Mutating a helical minibinder against the phosphatase SixA

The binder covers a largely hydrophobic surface of the bacterial phosphohistidine phosphatase SixA, made of strands near the C-terminus and the helices and loops around them. It is a three-helix minibinder of 71 residues. Every structure and every effect on binding described here comes from computation, not measurement.

Target sequence: MQHGLAVDKAEDPERPLSEVGIHQTKKIANILLKSKIPISAIFHSGKLRAAQTADIVARTKNLDAATMIEGLSPNDEVTLLSQNLDTCHALYVGHLPHLEKLASYLLSGKVDVSVVKFQNSGVLCLEKEVDQYLIRWLLIQELTVYK

Starting binder sequence: MSVKELLKIQLKKHLKIIKKLLKIPKDKSPKTIKRYKKSFKRNQEFLKKVTNSNEKDIDKIYEEYLKQLSQ

Modelled complex:
Amino acid sequence: MQHGLAVDKAEDPERPLSEVGIHQTKKIANILLKSKIPISAIFHSGKLRAAQTADIVARTKNLDAATMIEGLSPNDEVTLLSQNLDTCHALYVGHLPHLEKLASYLLSGKVDVSVVKFQNSGVLCLEKEVDQYLIRWLLIQELTVYK
Amino acid sequence: MSVKELLKIQLKKHLKIIKKLLKIPKDKSPKTIKRYKKSFKRNQEFLKKVTNSNEKDIDKIYEEYLKQLSQ
């Protein structure tokens, strides 16, 4: 999941979620709830915008608080997280360009192939089958305009 | 934007990604290839259903799409 839309650094150096980012994240979290998508753990980068996004999903799904982990920062190497994806039904809240590179790496074996483009509050679901990842579904930001 | 348009955008994006992944030269198991082909067929059939729907059926189709995500 990419974090929700954040305010500009010039507006707030901590870059919290904007009002729009909160609204869009709540809409996506409600889709995750209504669809009965299994989520057992939520991880984030520790950046405020990612932590706030993860907290909205955790509260909506009535889950335990999200956990900060290494390897979800915007410019982290994809191999750090890709070697530690053993948690079943985990949601990872991260950033660009890292999430797009990670998805490309898991799906194609290459970091610089544009396979999936993320949007703020967008969610990509991958399934690991033996040693291979495949796309199960994606949720686009445009779905946030539906009630 | 209508529910019909939202679902069409969603399904078309997913179909495009599967098509791209099937063309990328990476060793895929026969089981993985079969799953991509099955997912492509299922999403293509659902896109036809959405395209041929009328407004009174579209909310039911949206609920069916959401239910499919967890399966």

In the starting model, binder helix 1 runs from target Y146 past I140 and I135 to V115. Helix 2 meets target L134 and the acidic pair E127 and E129, while helix 3 reaches from target Y146 to S35 and W137. Each variant is made from the best design so far and compared with it.

1. I24L, K28H and L66K together give weaker predicted binding. In the binder's loop, residue 24 moves from target S108 to V113, and residue 28 remains peripheral. In helix 3, the new lysine only grazes target K34 and S35, while binder L69 loses target I37. A positive charge beside target K34 could be unfavorable, but the three mutations cannot be separated, and none is kept.

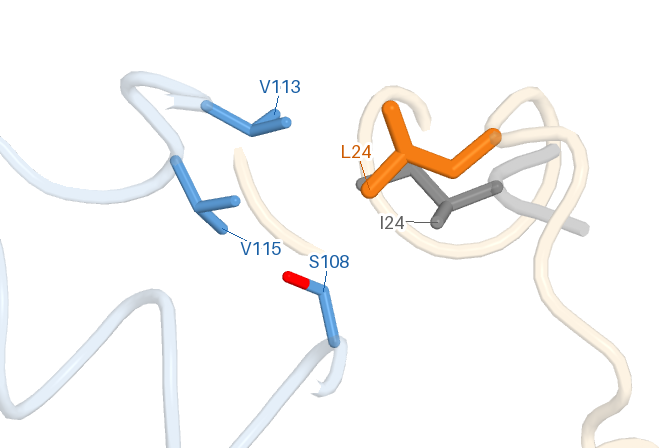
I24L near target S108, V113 and V115, with the old side chain gray, the new one orange and target residues blue. These views use one predicted model apiece and draw its polar contacts as dashes; the discussion ignores those that don't recur across predictions.

2. If Y62V is tested, it should come out behind the best design so far. This helix 3 residue rests against target Y146 both before and after, so the contacts do not explain the loss. Valine's β-branched side chain is a poor helix former, which may contribute. The tyrosine stays.

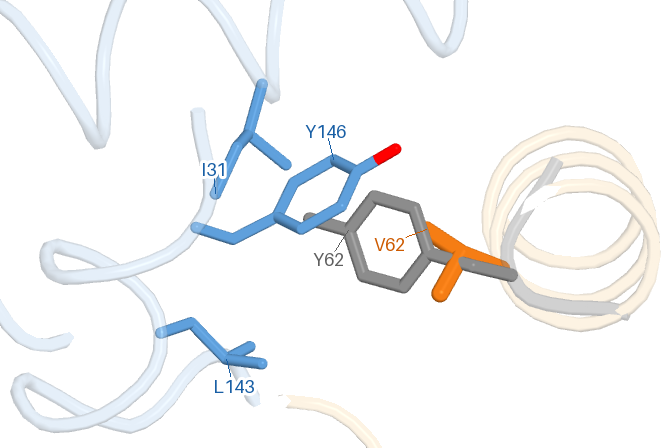
Y62V with target I31, L143 and Y146.

3. Following Y65F, the binder is predicted to hold the target much more tightly. The helix 3 tyrosine only brushes target L138, whereas phenylalanine packs against target L143, and binder L69 picks up target L139. Removing the hydroxyl probably lets the ring settle among these leucines without burying a polar group. Binder H14, T32 and Y36 each give up a contact, yet this becomes the best design so far.

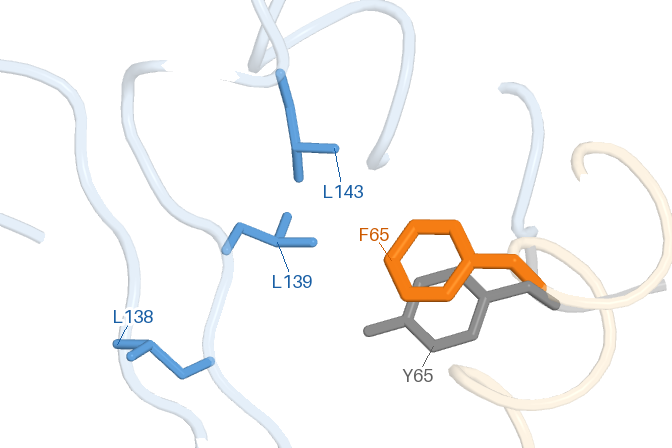
Y65F beside target L138, L139 and L143.

4. When Y36L, Y62L and L66H are applied, the modelled interaction weakens sharply. In helix 2, residue 36 keeps target L134 but loses its hydrogen bond to the target I135 backbone. In helix 3, L62 leaves target Y146 for L143 and V145, and H66 makes new contacts, including hydrogen bonds to target S35 and L143. The whole binder shifts, and helix 1 loses contacts with target I140, V145 and Y146. The new interactions apparently do not pay for that rearrangement, and the set is dropped.

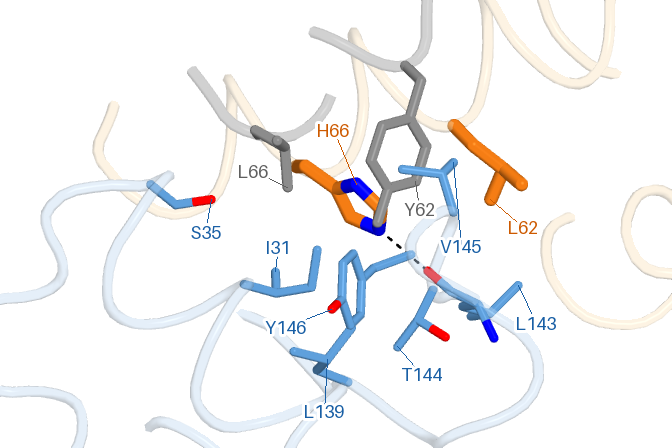
L66H and Y62L among target I31, S35, L143, V145 and Y146.

5. Relative to the best design so far, I9K is expected to bind about the same. In helix 1, the lysine's aliphatic stem preserves the contact with target I140, and its tip forms a salt bridge with target E142. Binder K13 loses its own bridge to that glutamate, so one ion pair seems simply to replace another. I9 is retained.

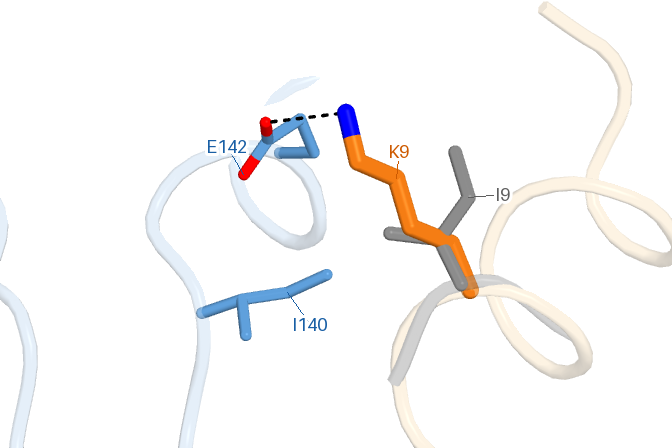
I9K next to target I140 and E142.

6. When introduced into helix 1, I18L has essentially no effect on predicted binding. Either isomer lies just at the reach of target I135. Binder H14 and I17 gain contact with target L138, and binder T32 with target Q132, but these adjustments bring no clear benefit and the mutation is not kept.

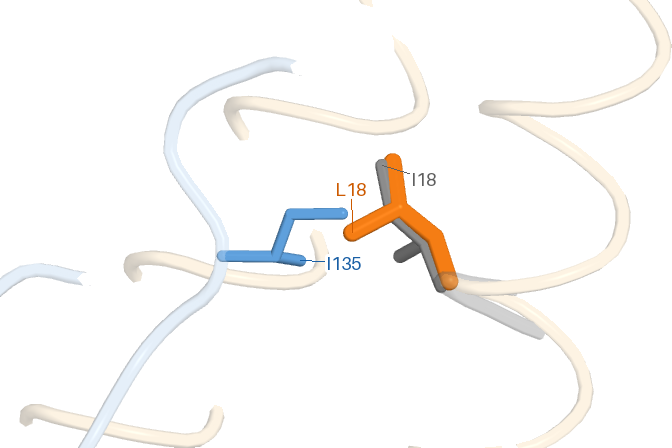
I18L near target I135.

7. I17N and the best design so far are equivalent in predicted binding. The helix 1 isoleucine packs against target V116 and I135, while asparagine only skims these and their neighbors. One might expect a penalty for putting an amide on a hydrophobic patch, so this contact may matter less than it appears to. The design keeps I17.

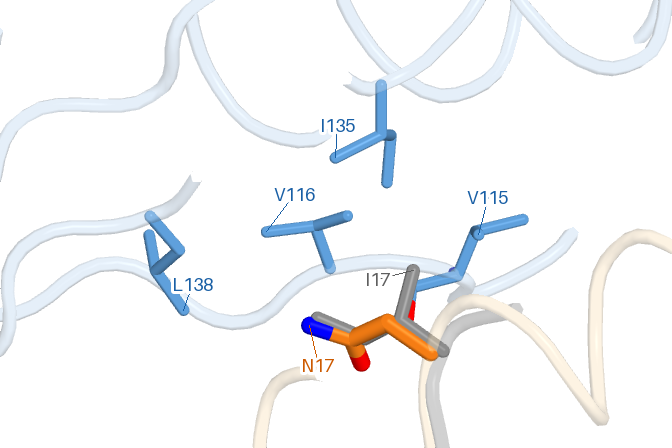
I17N facing target V115, V116, I135 and L138.

8. A variant combining Q10V, Y62M and F65L should fall far behind the best design so far. Valine in helix 1 touches target I140 and L143, but cannot replace the glutamine's hydrogen bonds to the backbone of target L138 and I140. In helix 3, M62 still meets target Y146, whereas L65 loses L143 and has no lasting contact with the target. Losing either the amide or the ring could account for the drop. All three are discarded.

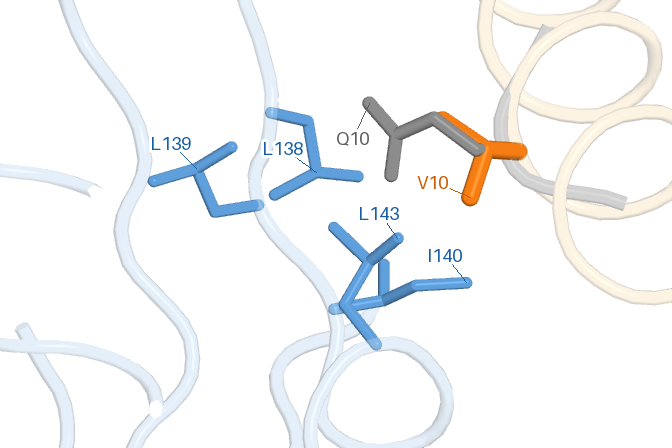
Q10V with target L138, L139, I140 and L143.

9. With K13R, L21Q and L69Y, the binder is predicted to hold the target far less tightly. No reliable pose emerges, so only the old contacts can guide us. In helix 1, K13 pairs with target E142 and L21 lies on target L107 and V115. In helix 3, L69 fits against target S35, W137 and L139. Making one hydrophobic contact polar while enlarging another could plausibly disrupt docking, though the culprit is unknown. None is carried forward.

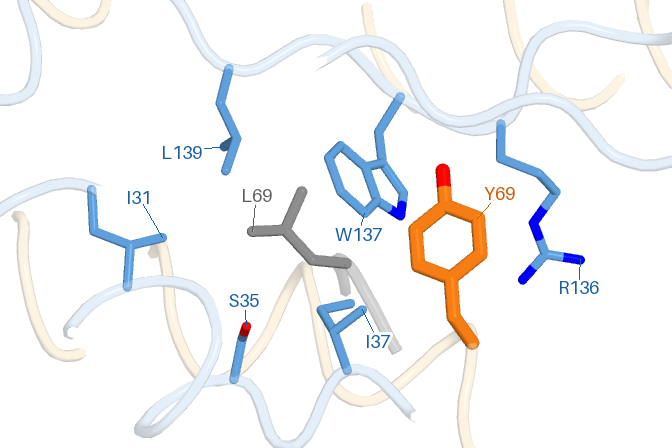
L69Y laid onto the earlier design's pose, near target S35, I37, W137 and L139.

10. When L6A, Q10N and I58V are applied, the computed interaction strengthens. In helix 1, the shorter N10 keeps both hydrogen bonds to the target backbone and now packs against target L138 and L143 as well as I140. A6 trades target V145 for L143, and binder M1, V3 and H14 gain contacts, although binder K13 loses its salt bridge. Residue 58, in helix 3, stays off the interface. Smaller side chains may let helix 1 sit more snugly, but no single mutation can take the credit. All three enter the new best design so far.

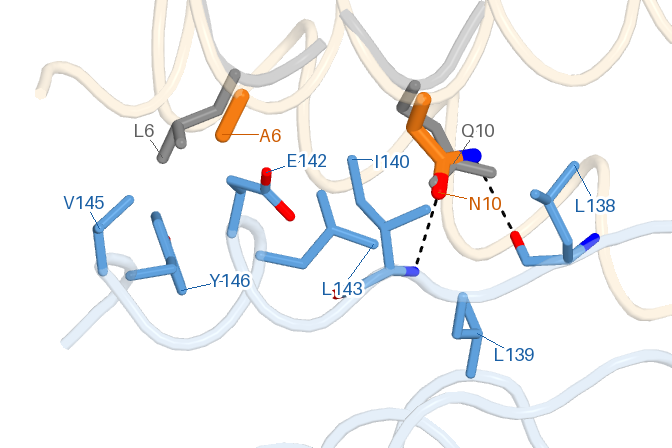
Q10N and L6A against target L138, I140, E142, L143 and V145.

11. Compared with that design, N10K is predicted to bind far worse, and the complex has no dependable pose. The asparagine bonds to the backbone of target L138 and I140 in a hydrophobic setting. Lysine is longer, charged and unable to accept a hydrogen bond through its side chain, so it probably suits neither the space nor the backbone partners. N10 stays.

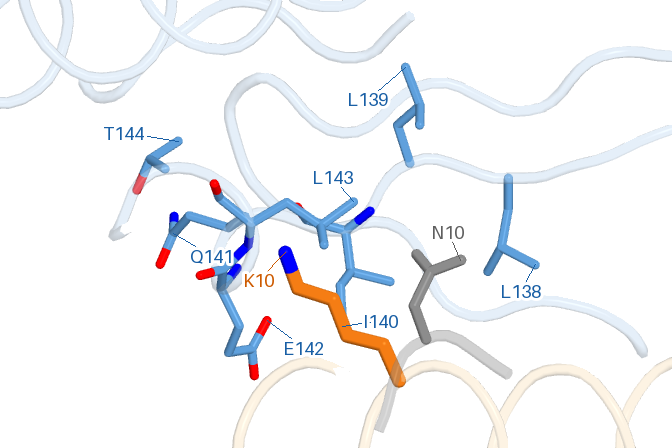
N10K laid onto the earlier design's pose, beside target L138, I140 and L143.

12. H14M leaves predicted binding about where it was. This helix 1 position keeps target I135 and L138 and adds W137, while binder N10 loses its packing on target L138. A flexible, nonpolar methionine suits these neighbors, but seems only to redistribute the packing. It is not adopted.

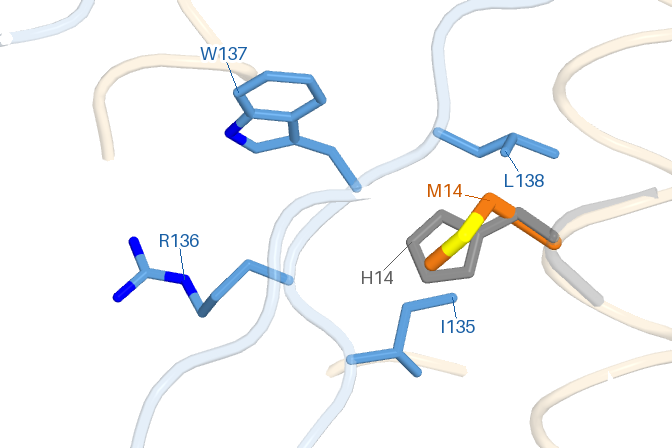
H14M with target I135, W137 and L138.

13. K28H is on a par with the best design so far in predicted binding. The loop lysine hardly reaches target Q132, and histidine forms a hydrogen bond to it. A bond at the edge of the interface competes with water, which may be why it adds little. K28 remains, and the result suggests that the other two mutations were behind the loss in variant 1.

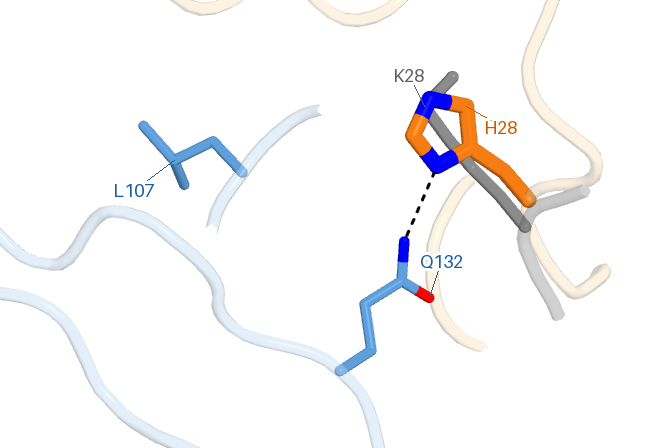
K28H near target L107 and Q132.

14. If A6R, Y36F and L69G are tested together, they should come out far behind, with no trustworthy pose to inspect. Arginine adds bulk where helix 1 approaches target E142 and L143, and phenylalanine removes a hydroxyl from the helix 2 ring lying on target L134. Glycine deletes the side chain that contacts target S35, I37, W137 and L139, and may loosen helix 3. That last change is a natural suspect, but it is not isolated. The set is dropped.

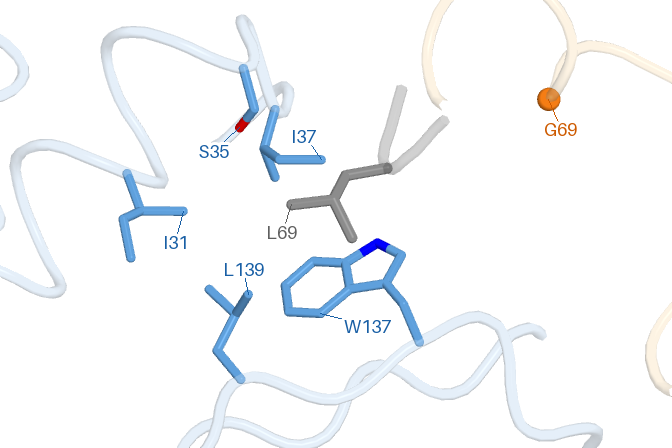
L69G laid onto the earlier design's pose, with target S35, I37, W137 and L139.

15. Following H14M, K28H and D59E, the binder is expected to hold the target about as tightly as before. M14 again adds target W137, while H28 now only grazes target L107 and Q132. In helix 3, residue 59 exchanges a hydrogen bond to target Y146 for a salt bridge with target K147, and binder V3 and N10 lose some packing. These trades appear to balance, and none is kept.

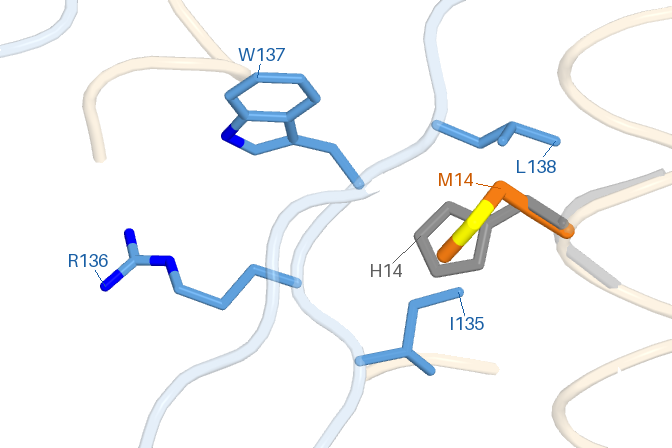
H14M in the triple variant, beside target I135, W137 and L138.

16. When M1L is applied, the modelled interaction persists essentially unchanged. Leucine keeps the contact with target E142 and adds target V145. The binder's N-terminus is probably too mobile for extra packing to count for much, and M1 is retained.

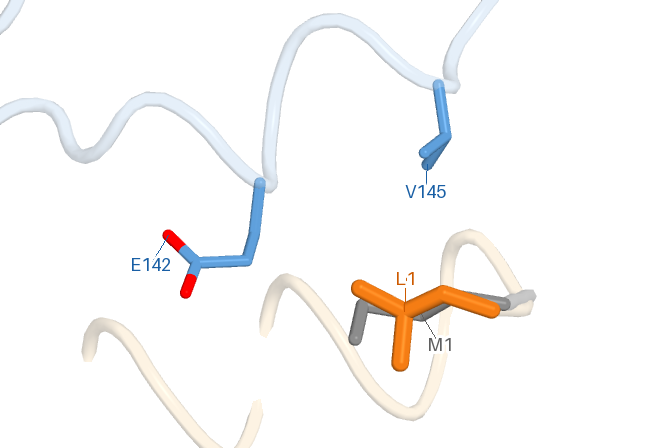
M1L next to target E142 and V145.

17. Relative to the best design so far, the combination of I9E, Y62A and Q71E is predicted to bind about the same. E9 still touches target I140, and the C-terminal E71 keeps a main-chain hydrogen bond to target R136. Even alanine at 62 contacts target Y146, which binder L66 now reaches too, though binder D59 loses its bond there. A large ring at 62 is therefore not essential in this setting, despite the earlier result with valine. These mutations are not adopted.

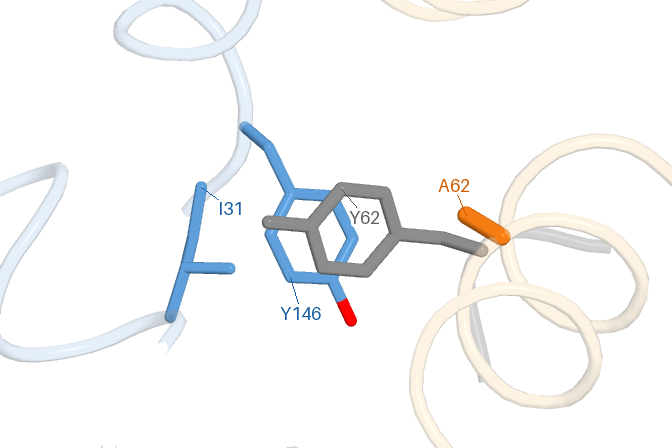
Y62A with target I31 and Y146.

The best design overall is variant 10, which carries L6A, Q10N, I58V and Y65F. It is predicted to bind far better than the starting design, and its interface is modelled with confidence.

Final binder sequence: MSVKEALKINLKKHLKIIKKLLKIPKDKSPKTIKRYKKSFKRNQEFLKKVTNSNEKDVDKIYEEFLKQLSQ

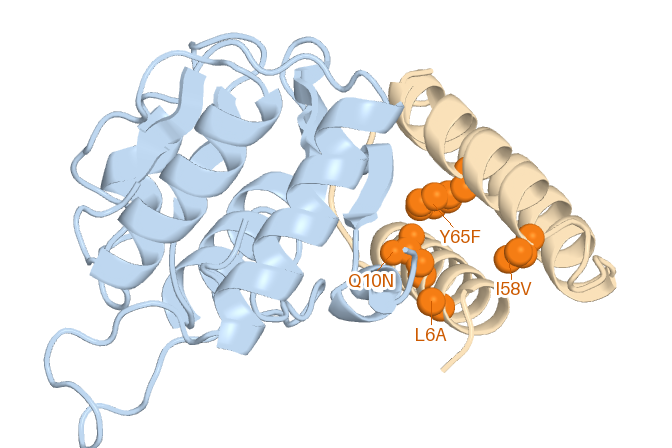
The final complex, with the target pale blue, the binder pale orange and side chains that differ from the start as orange spheres.

The predictions favor a binder that covers the hydrophobic patch around target L138, L139, I140 and L143 while hydrogen bonding to its exposed backbone. The clearest preferences are phenylalanine over tyrosine at binder position 65, and a neutral amide at 10, where asparagine works well alongside a small residue at 6. They also support keeping binder L21 against target L107 and V115, Y36 against target L134, and L69 against target W137 and L139, although these were changed only in combination. Binder K31 and R35 complement target E127 and E129, but their contribution is untested.

The predictions argue against lysine at binder position 10 and valine at 62 and, less directly, against removing the ring at 65 or making 69 much larger or smaller. Binder positions 1, 9, 14, 17, 18 and 28 tolerate the substitutions tried singly, and an extra salt bridge or hydrogen bond at the rim brings no predicted gain.